# Antibody variants against a DUF4332 domain-containing protein

The target is a DUF4332 domain-containing protein from Actinomycetota.

Target sequence: MPSIEAIEDIGSRHQARLKAADLGSCQNLLTAGATRRGRRVISETVGVAESRVLEWVNKADLMRIRGVSTQYSALLEAVGVDSIRKLRRSRLAQLHQALLDANDSRRNPLVQRLPSHGQIKGWIGQAKRLPQLVK

Starting antibody Fv (heavy chain H: and light chain L:, each numbered sequentially): VH: QVQLVESGGGVVQPGRSLRLSCAASGFTFSDYVMHWVRQAPGKGLEWVAVINPDSSIKYSVDSVKGRFTISRDNSKNTLFLQMNSLRAEDTAVYYCAKLLNDDDDEYGLDVWGQGTTVTVSS VL: QSVLTQPPSVSAAPGQKVTISCSGSSSNIGVRLESWYQQLPGTAPKLLIYDASKRASGIPDRFSGSKSGTSTTLGITGLQTGDEADYYCGTTKLSTFKQVFGGGTKLTVL

Modelled complex:
């Protein structure tokens, strides 16, 4: 899994604090932040709200899916697909339409290029094979 | 009711191999991080290895790296430690242990087996 | 070299209070959660305290834990002869689950 630099929402000061705590890889951040207690400890260590830590951990978790970039992760989260479990249970046609509506309803779209049916089908298939980590 | 039972220990010569097993019951084994911890005669506890639920994370203490491999079979609720190239300093009681890693209750080794003894001598 | 330092032994009379210290070093990098274990003679270790101060299930409230900086302390009040055991502090590294144990403290109840 990549460096936490792949998570665009993490500013450079927060990145430095995470790296100092041995949380500089998406794998380590996901491992540490998989539980509420772990997210609370990260929140205290970095000086951000627990909800913001959960956002980072969810993006790291969704990066386990090949083809899900930071922008696509944000779009998925906007329609309530904020976990691998929810992604694996998503219906393809319904999810595709929800992503289109969410991106089109925004003043500033979250993505420039909407994901295809084929891409979303691939994401759901991968999610069905991956274990649930974030609690 | 929650139980861990180790097996596979014995007396072996240096350079030989052993495979330890740990049978789990009374909890959902596939949800939990598992550890091996050893204790040499008259000595303290030494952490040996860890494995997470899907085996995507495995770590071991430097002194056994390359010689010991932790693994698990979630369909059989069993944890393993493959010990190759055994040395006299590997002589110890080997415990398997469950990490308490429920959402708000973390992190301690909350269930231990009774241990299995490995003796490496010529 | 991974270093949680405990006194090698402590002693006190029945009914007394004892504390056992555990000092980490600055070389213990990363976020860690602290625990305490009791090992009665001839038995496997038993979790007493996790997350520095939370008692494990079934542990009486005369066992307590506290943390200050890189140091933790196990407190035992109302000592009983059955408390005679080895006591280990430990840490779990949040990012990797790796464990580190202290060298252990032998408690003698005189």
């Amino acid at each position: 899994m990549p460096s936490i630099e792949a998570i665009e929402d993490i500013g450079s000061r927060h990145q430095a604090r995470l790296k100092a705590a041995d949380l500089g890889s998406c794998q380590n951040l996901l491992t540490a932040g998989a539980t509420r207690r772990g997210r609370r400890v990260i929140s205290e260590t970095v000086g951000v709200a627990e909800s913001r830590v959960l956002e980072w951990v969810n993006k790291a978790d969704l990066m386990r899916i090949r083809g899900v970039s930071t922008q696509y992760s944000a779009l998925l989260e906007a329609v309530g697909v904020d976990s691998i479990r929810k992604l694996r249970r998503s219906r393809l046609a319904q999810l595709h339409q929800a992503l289109l509506d969410a991106n089109d309803s925004r003043r500033n779209p979250l993505v420039q290029r909407l994901p295809s049916h084929g891409q979303i089908k691939g994401w759901i298939g991968q999610a069905k094979r991956l274990p649930q980590l974030v609690k | 009711q929650v139980q861990l039972v180790e097996s596979g220990g014995g007396v072996v010569q240096p350079g030989r191999s052993l495979r330890l097993s740990c049978a789990a019951s009374g909890f959902t084994f596939s949800d939990y991080v598992m550890h091996w911890v050893r204790q040499a005669p008259g000595k303290g506890l030494e952490w040996v290895a860890v494995i997470n639920p899907d085996s995507s994370i495995k770590y071991s203490v430097d002194s056994v790296k390359g010689r010991f491999t932790i693994s698990r079979d979630n369909s059989k609720n069993t944890l393993f430690l493959q010990m190759n190239s055994l040395r006299a300093e590997d002589t110890a009681v080997y415990y398997c242990a469950k990490l308490l890693n429920d959402d708000d209750d973390e992190y301690g080794l909350d269930v231990w087996g009774q241990g299995t003894t490995v003796t490496v001598s010529s | 070299q991974s270093v949680l330092t405990q006194p090698p032994s402590v002693s006190a009379a029945p009914g007394q209070k004892v504390t056992i210290s555990c000092s980490g070093s600055s070389s213990n990098i990363g976020v860690r959660l602290e625990s305490w274990y009791q090992q009665l003679p001839g038995t496997a270790p038993k979790l007493l305290i996790y997350d520095a101060s939370k008692r494990a299930s079934g542990i009486p409230d005369r066992f307590s834990g506290s943390k200050s900086g890189t140091s933790t302390t196990l407190g035992i009040t109302g000592l009983q002869t059955g408390d005679e055991a080895d006591y280990y502090c430990g840490t779990t590294k949040l990012s990797t689950f790796k464990q580190v144990f202290g060298g252990g403290t032998k408690l003698t109840v005189l």

All structures and binding effects described here are computed, and none has been measured experimentally.

## CDR-L3 and CDR-H3

The first design carries L:L94N in CDR-L3, and its predicted binding is reduced relative to the start. The leucine rests against target A32, G38 and V41, whereas the asparagine design cannot be placed reliably on the target. This helical patch is nonpolar and probably offers an amide little in return for shedding its water. The start remains the running best.

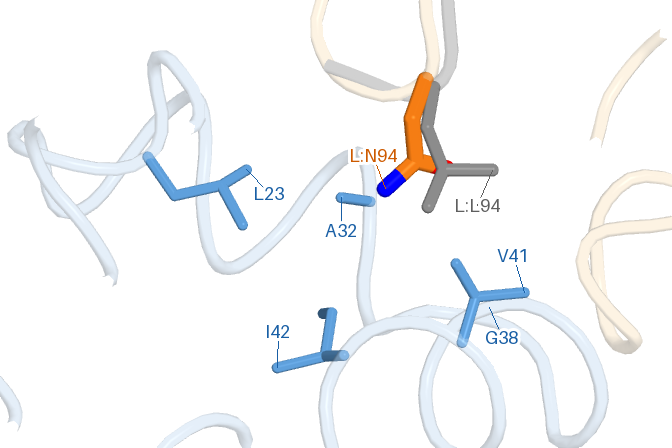
L:L94N overlaid on the earlier pose, with the old side chain in gray, the new one in orange and target residues, including A32, G38 and V41, in blue. These views use one predicted model apiece and draw its polar contacts as dashes; the text goes by what most predictions agree on, which may be fewer bonds.

In CDR-H3, H:E106Y is predicted to be beneficial. The glutamate hydrogen-bonds to target T35 and lies against T35 and R37, while the tyrosine keeps only the packing with T35. The pose shifts, and H:D105 gains hydrogen bonds to target T35 and the backbone of R36 and R37. Meanwhile, H:D54, H:I57 and H:N101 lose their contacts with target P131, T31 and K135, respectively. The benefit may therefore come from a reseating of the loop as much as from the ring itself. This design becomes the running best.

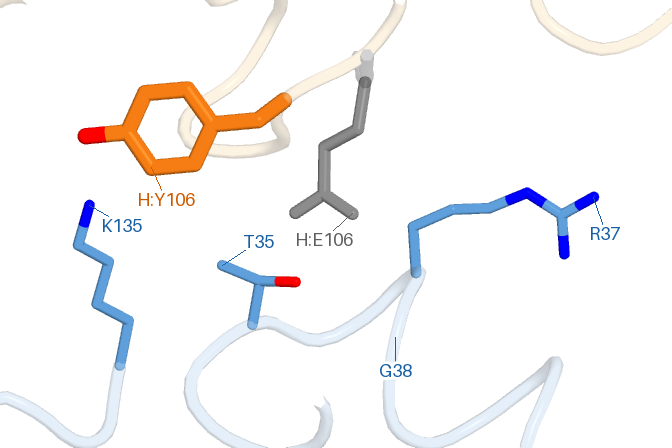
H:E106Y beside target T35, R37, G38 and K135.

Combining H:Y107E with L:S95Y gives a design that is far less likely to bind, by the model. In the running best, H:Y107 lies against target R37 and L:S95 against target N28; after the swaps, no dependable pose emerges. Glutamate complements arginine in charge but lacks the ring's broad surface, and tyrosine may be too bulky for the serine's place. Neither swap can be blamed separately, and both are dropped.

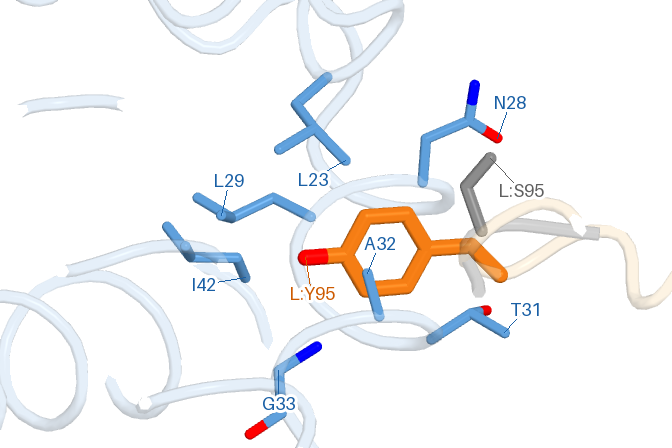
L:S95Y overlaid on the earlier pose, near target L23, N28, T31 and A32.

The single swap L:S95E is predicted to be strongly deleterious. Serine fits against target N28, but with glutamate the placement of the antibody becomes uncertain. A longer side chain may crowd this part of CDR-L3, and the nearby target D22 could repel the added negative charge. Serine is retained.

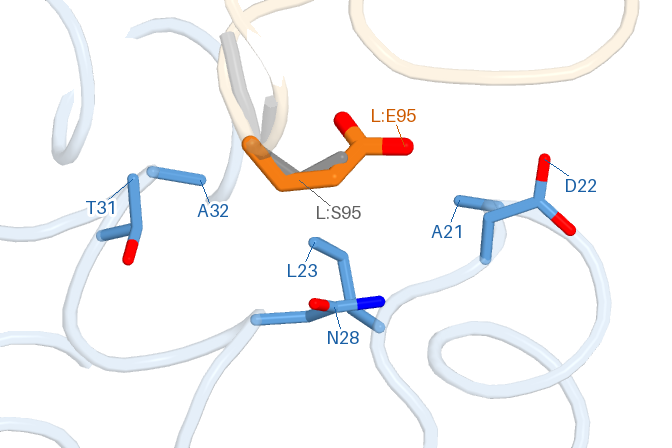
L:S95E with target D22, N28, T31 and A32.

## Light-chain loops near target V41

With L:G30R in CDR-L1, predicted binding is essentially unchanged. The glycine only grazes target A21 and D22, and the arginine makes similarly faint contact with target V41 and T45. Elsewhere, L:L94 gains contact with target V41, while H:D105 loses its hydrogen bonds to the target backbone at R36 and R37. These changes may offset each other, and the swap is not carried forward.

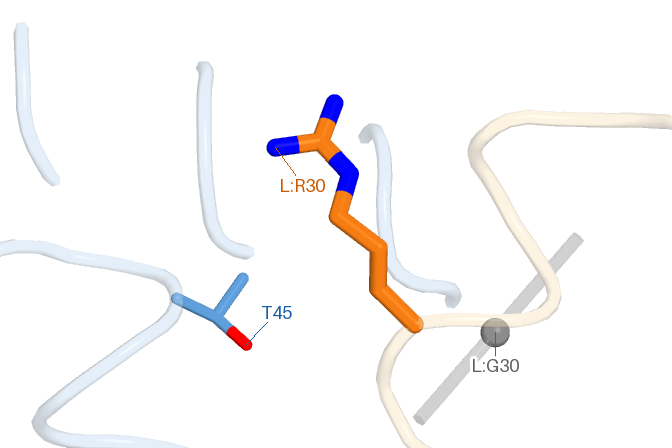
L:G30R near target T45, with the old binder overlaid on the new pose.

Predicted binding is greatly reduced by L:L94S. The leucine contacts target A32 in the running best, and the serine design has no well-defined pose. Both asparagine, which is close to leucine in size, and the smaller serine fare poorly, suggesting that this CDR-L3 position depends on a hydrophobic side chain. Leucine stays.

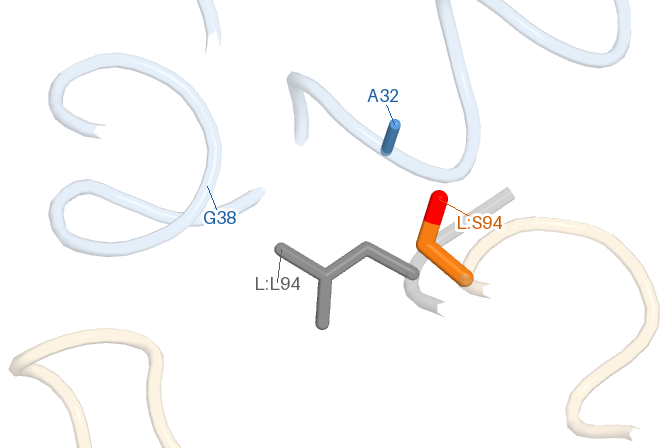
L:L94S overlaid on the earlier pose, beside target A32 and G38.

## CDR-H3 and its light-chain partners

The swap H:D105G makes the antibody far more likely to bind, by the model. The aspartate lies against target R37 and hydrogen-bonds to T35 and the backbone of R36 and R37, whereas glycine merely brushes T35 and R37. In exchange, H:D104 gains a backbone-to-backbone hydrogen bond with target R37, and L:L94 gains contact with target V41. Glycine's small size and conformational freedom plausibly let the main chain settle against the target, outweighing the lost side-chain bonds. The running best now carries H:D105G and H:E106Y.

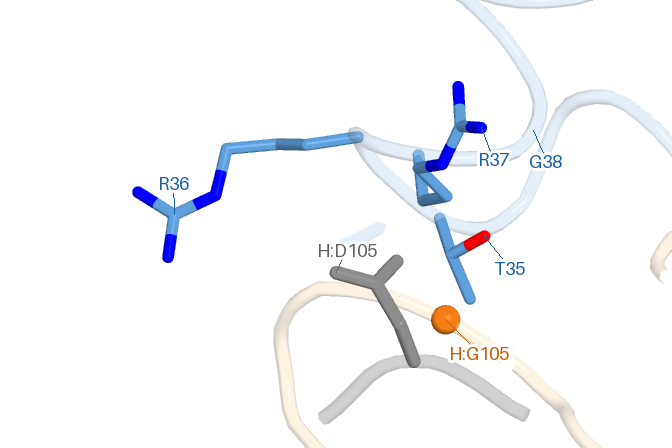
H:D105G alongside target T35, R36, R37 and G38.

A design pairing H:G105N with L:D51Q shows sharply reduced predicted binding. Beforehand, the glycine sits lightly against target T35 and R37, and L:D51 in CDR-L2 forms a salt bridge with R37; afterwards, the complex cannot be modelled with confidence. Asparagine restores bulk to the heavy-chain loop and glutamine removes the charge needed for the bridge, so either could be responsible. Neither is kept.

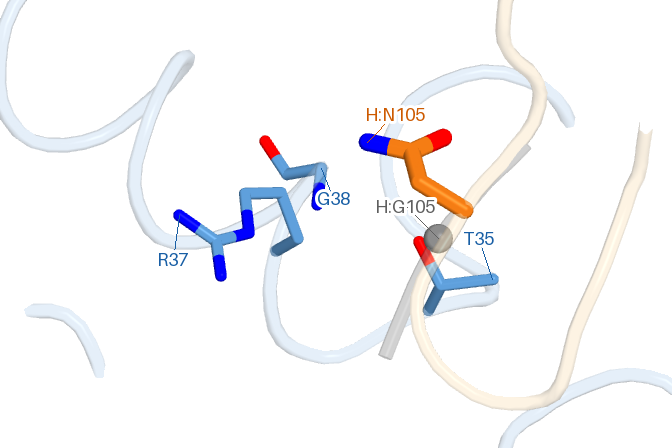
H:G105N next to target T35, R37 and G38.

In CDR-L3, L:T96L is predicted to be highly deleterious. The threonine has only marginal contact with target D22, N28 and T31, and the leucine remains marginal against N28 and T31. These small differences do not explain so large an effect. The running best stands.

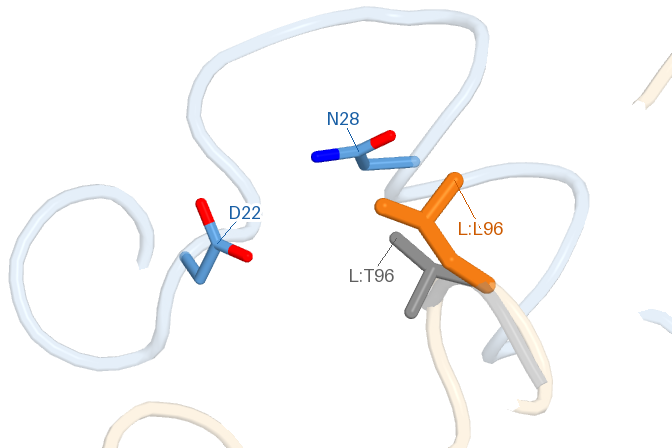
L:T96L near target D22 and N28.

Together, H:Y106S and L:S95I leave the antibody much less likely to bind, by the model. The original residues rest on target T35 and N28, respectively, and the new design finds no reliable pose. Tyrosine, glutamate and isoleucine in place of L:S95 all appear in poor designs, consistent with limited room there, although losing the heavy-chain ring may also contribute here. Both swaps are discarded.

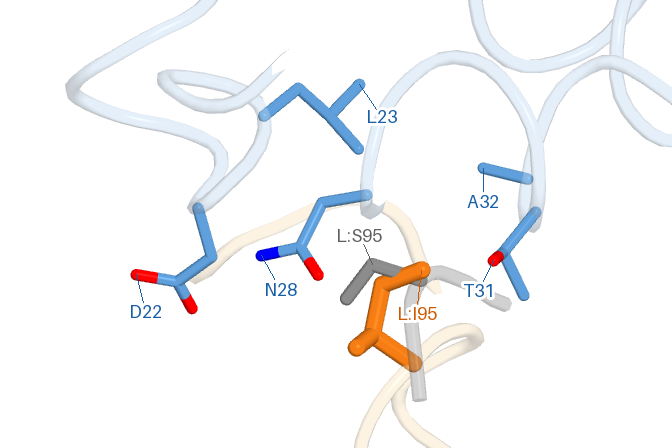
L:S95I among target D22, L23, N28, T31 and A32.

## Around target T35 and R37

When L:L33I accompanies L:D51R, predicted binding is greatly reduced. The CDR-L1 leucine lies against target R37, but isoleucine makes no consistent target contact. L:R51 still touches target R37, now setting a positive charge beside it where the salt bridge was, and L:L94 loses contact with target V41. Charge repulsion is a plausible cause, though its effect cannot be separated from the lost packing. The pair is not adopted.

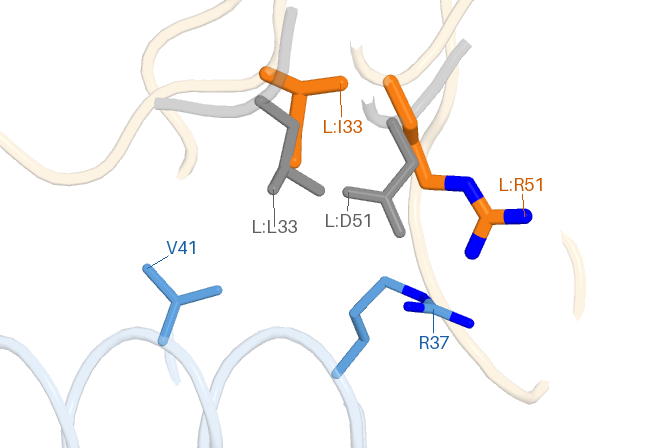
L:D51R and L:L33I with target R37 and V41.

The swap H:Y106F is predicted to be neutral. Phenylalanine lies against target T35 just as tyrosine does, which suggests that the ring supplies the contact and the hydroxyl adds little. The running best keeps tyrosine.

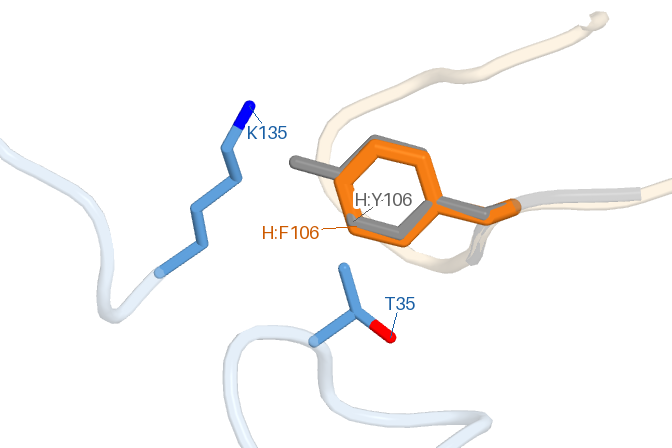
H:Y106F beside target T35 and K135.

By the model, a design with L:L33R is far less likely to bind. Leucine offers target R37 an uncharged surface, while the arginine design yields no trustworthy pose. A longer, positive side chain could both crowd and repel R37. Leucine is retained.

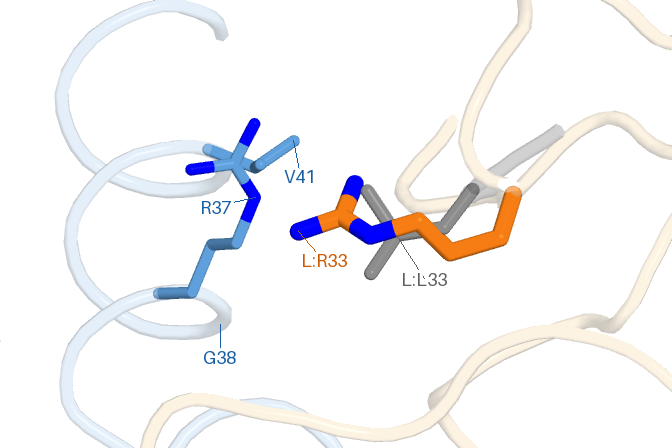
L:L33R near target R37, G38 and V41.

Predicted binding stays about the same with H:Y107W. Either ring rests against target R37, in keeping with the general tendency of aromatic faces to associate with arginine. The larger ring appears to be tolerated without adding anything, and tyrosine stays.

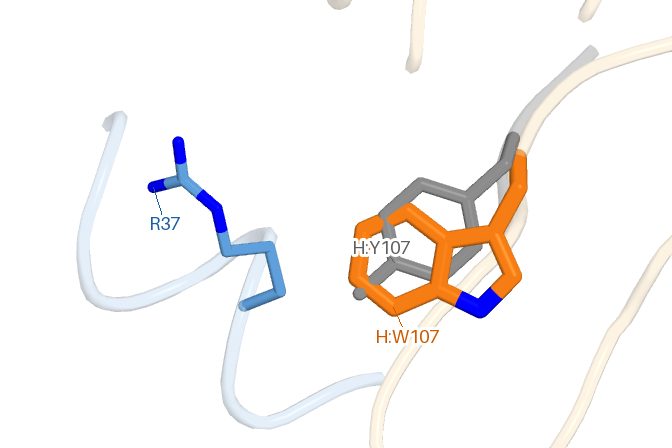
H:Y107W with target R37.

## CDR-L1 near target D22

The CDR-L1 swaps L:I29Y and L:R32Y together improve predicted binding. L:I29 only skims target A20 and D22, whereas L:Y29 makes fuller contact with D22. L:R32 has no persistent target contact, and L:Y32 lightly meets target V41. The intervening L:V31 also gains contact with target L23. The loop seems to fit the surface more closely, but neither swap is tested alone, so the credit belongs to the pair. Both are carried forward.

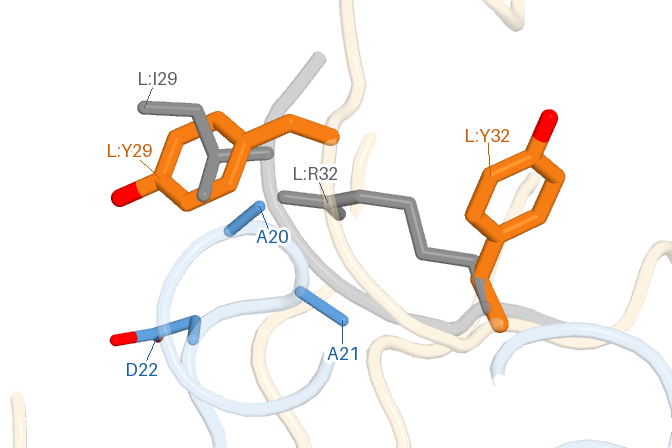
L:I29Y and L:R32Y with target A20, A21 and D22.

## The interface as a whole

The best design overall combines H:D105G, H:E106Y, L:I29Y and L:R32Y. Its predicted binding is greatly improved over the start, and its interface is modelled with confidence.

Final sequence: VH: QVQLVESGGGVVQPGRSLRLSCAASGFTFSDYVMHWVRQAPGKGLEWVAVINPDSSIKYSVDSVKGRFTISRDNSKNTLFLQMNSLRAEDTAVYYCAKLLNDDDGYYGLDVWGQGTTVTVSS VL: QSVLTQPPSVSAAPGQKVTISCSGSSSNYGVYLESWYQQLPGTAPKLLIYDASKRASGIPDRFSGSKSGTSTTLGITGLQTGDEADYYCGTTKLSTFKQVFGGGTKLTVL

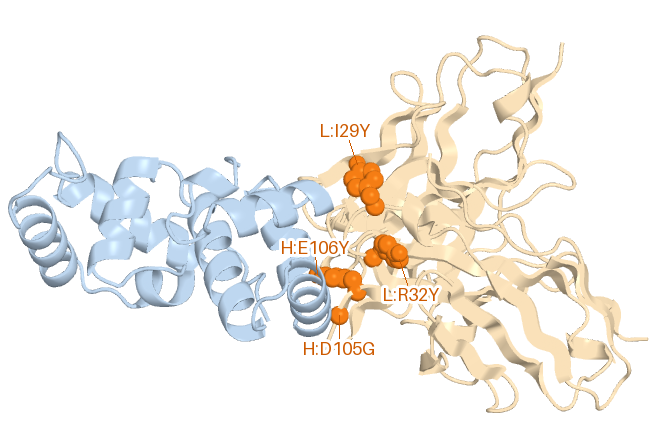
The final complex, with the target in pale blue, the binder in pale orange and side chains that differ from the start as orange spheres.

The predictions favor a binder that surrounds target R37 with an acid at L:51, leucine at L:33 and an aromatic ring, tyrosine or tryptophan, at H:107. They prefer glycine at H:105, next to H:D104, which bonds backbone to backbone with target R36 and R37 and forms a salt bridge with R36. At H:106, either tyrosine or phenylalanine suits target T35.

On the adjoining surface, the predictions favor leucine at L:94 against target A32 and V41, a small serine at L:95 against target N28, and the tyrosine pair at L:29 and L:32. Further modelled contacts come from positions that are never varied: L:V31 meets target L23, V41 and T45, L:K93 forms a salt bridge with target D22, and L:F97 rests on target T31.

The predictions argue against polar replacements at L:94, larger side chains at L:95, leucine at L:96 and positive charge beside target R37. Removing the acid at L:51 or the rings at H:106 and H:107 also looks unfavorable, although that evidence comes largely from paired swaps.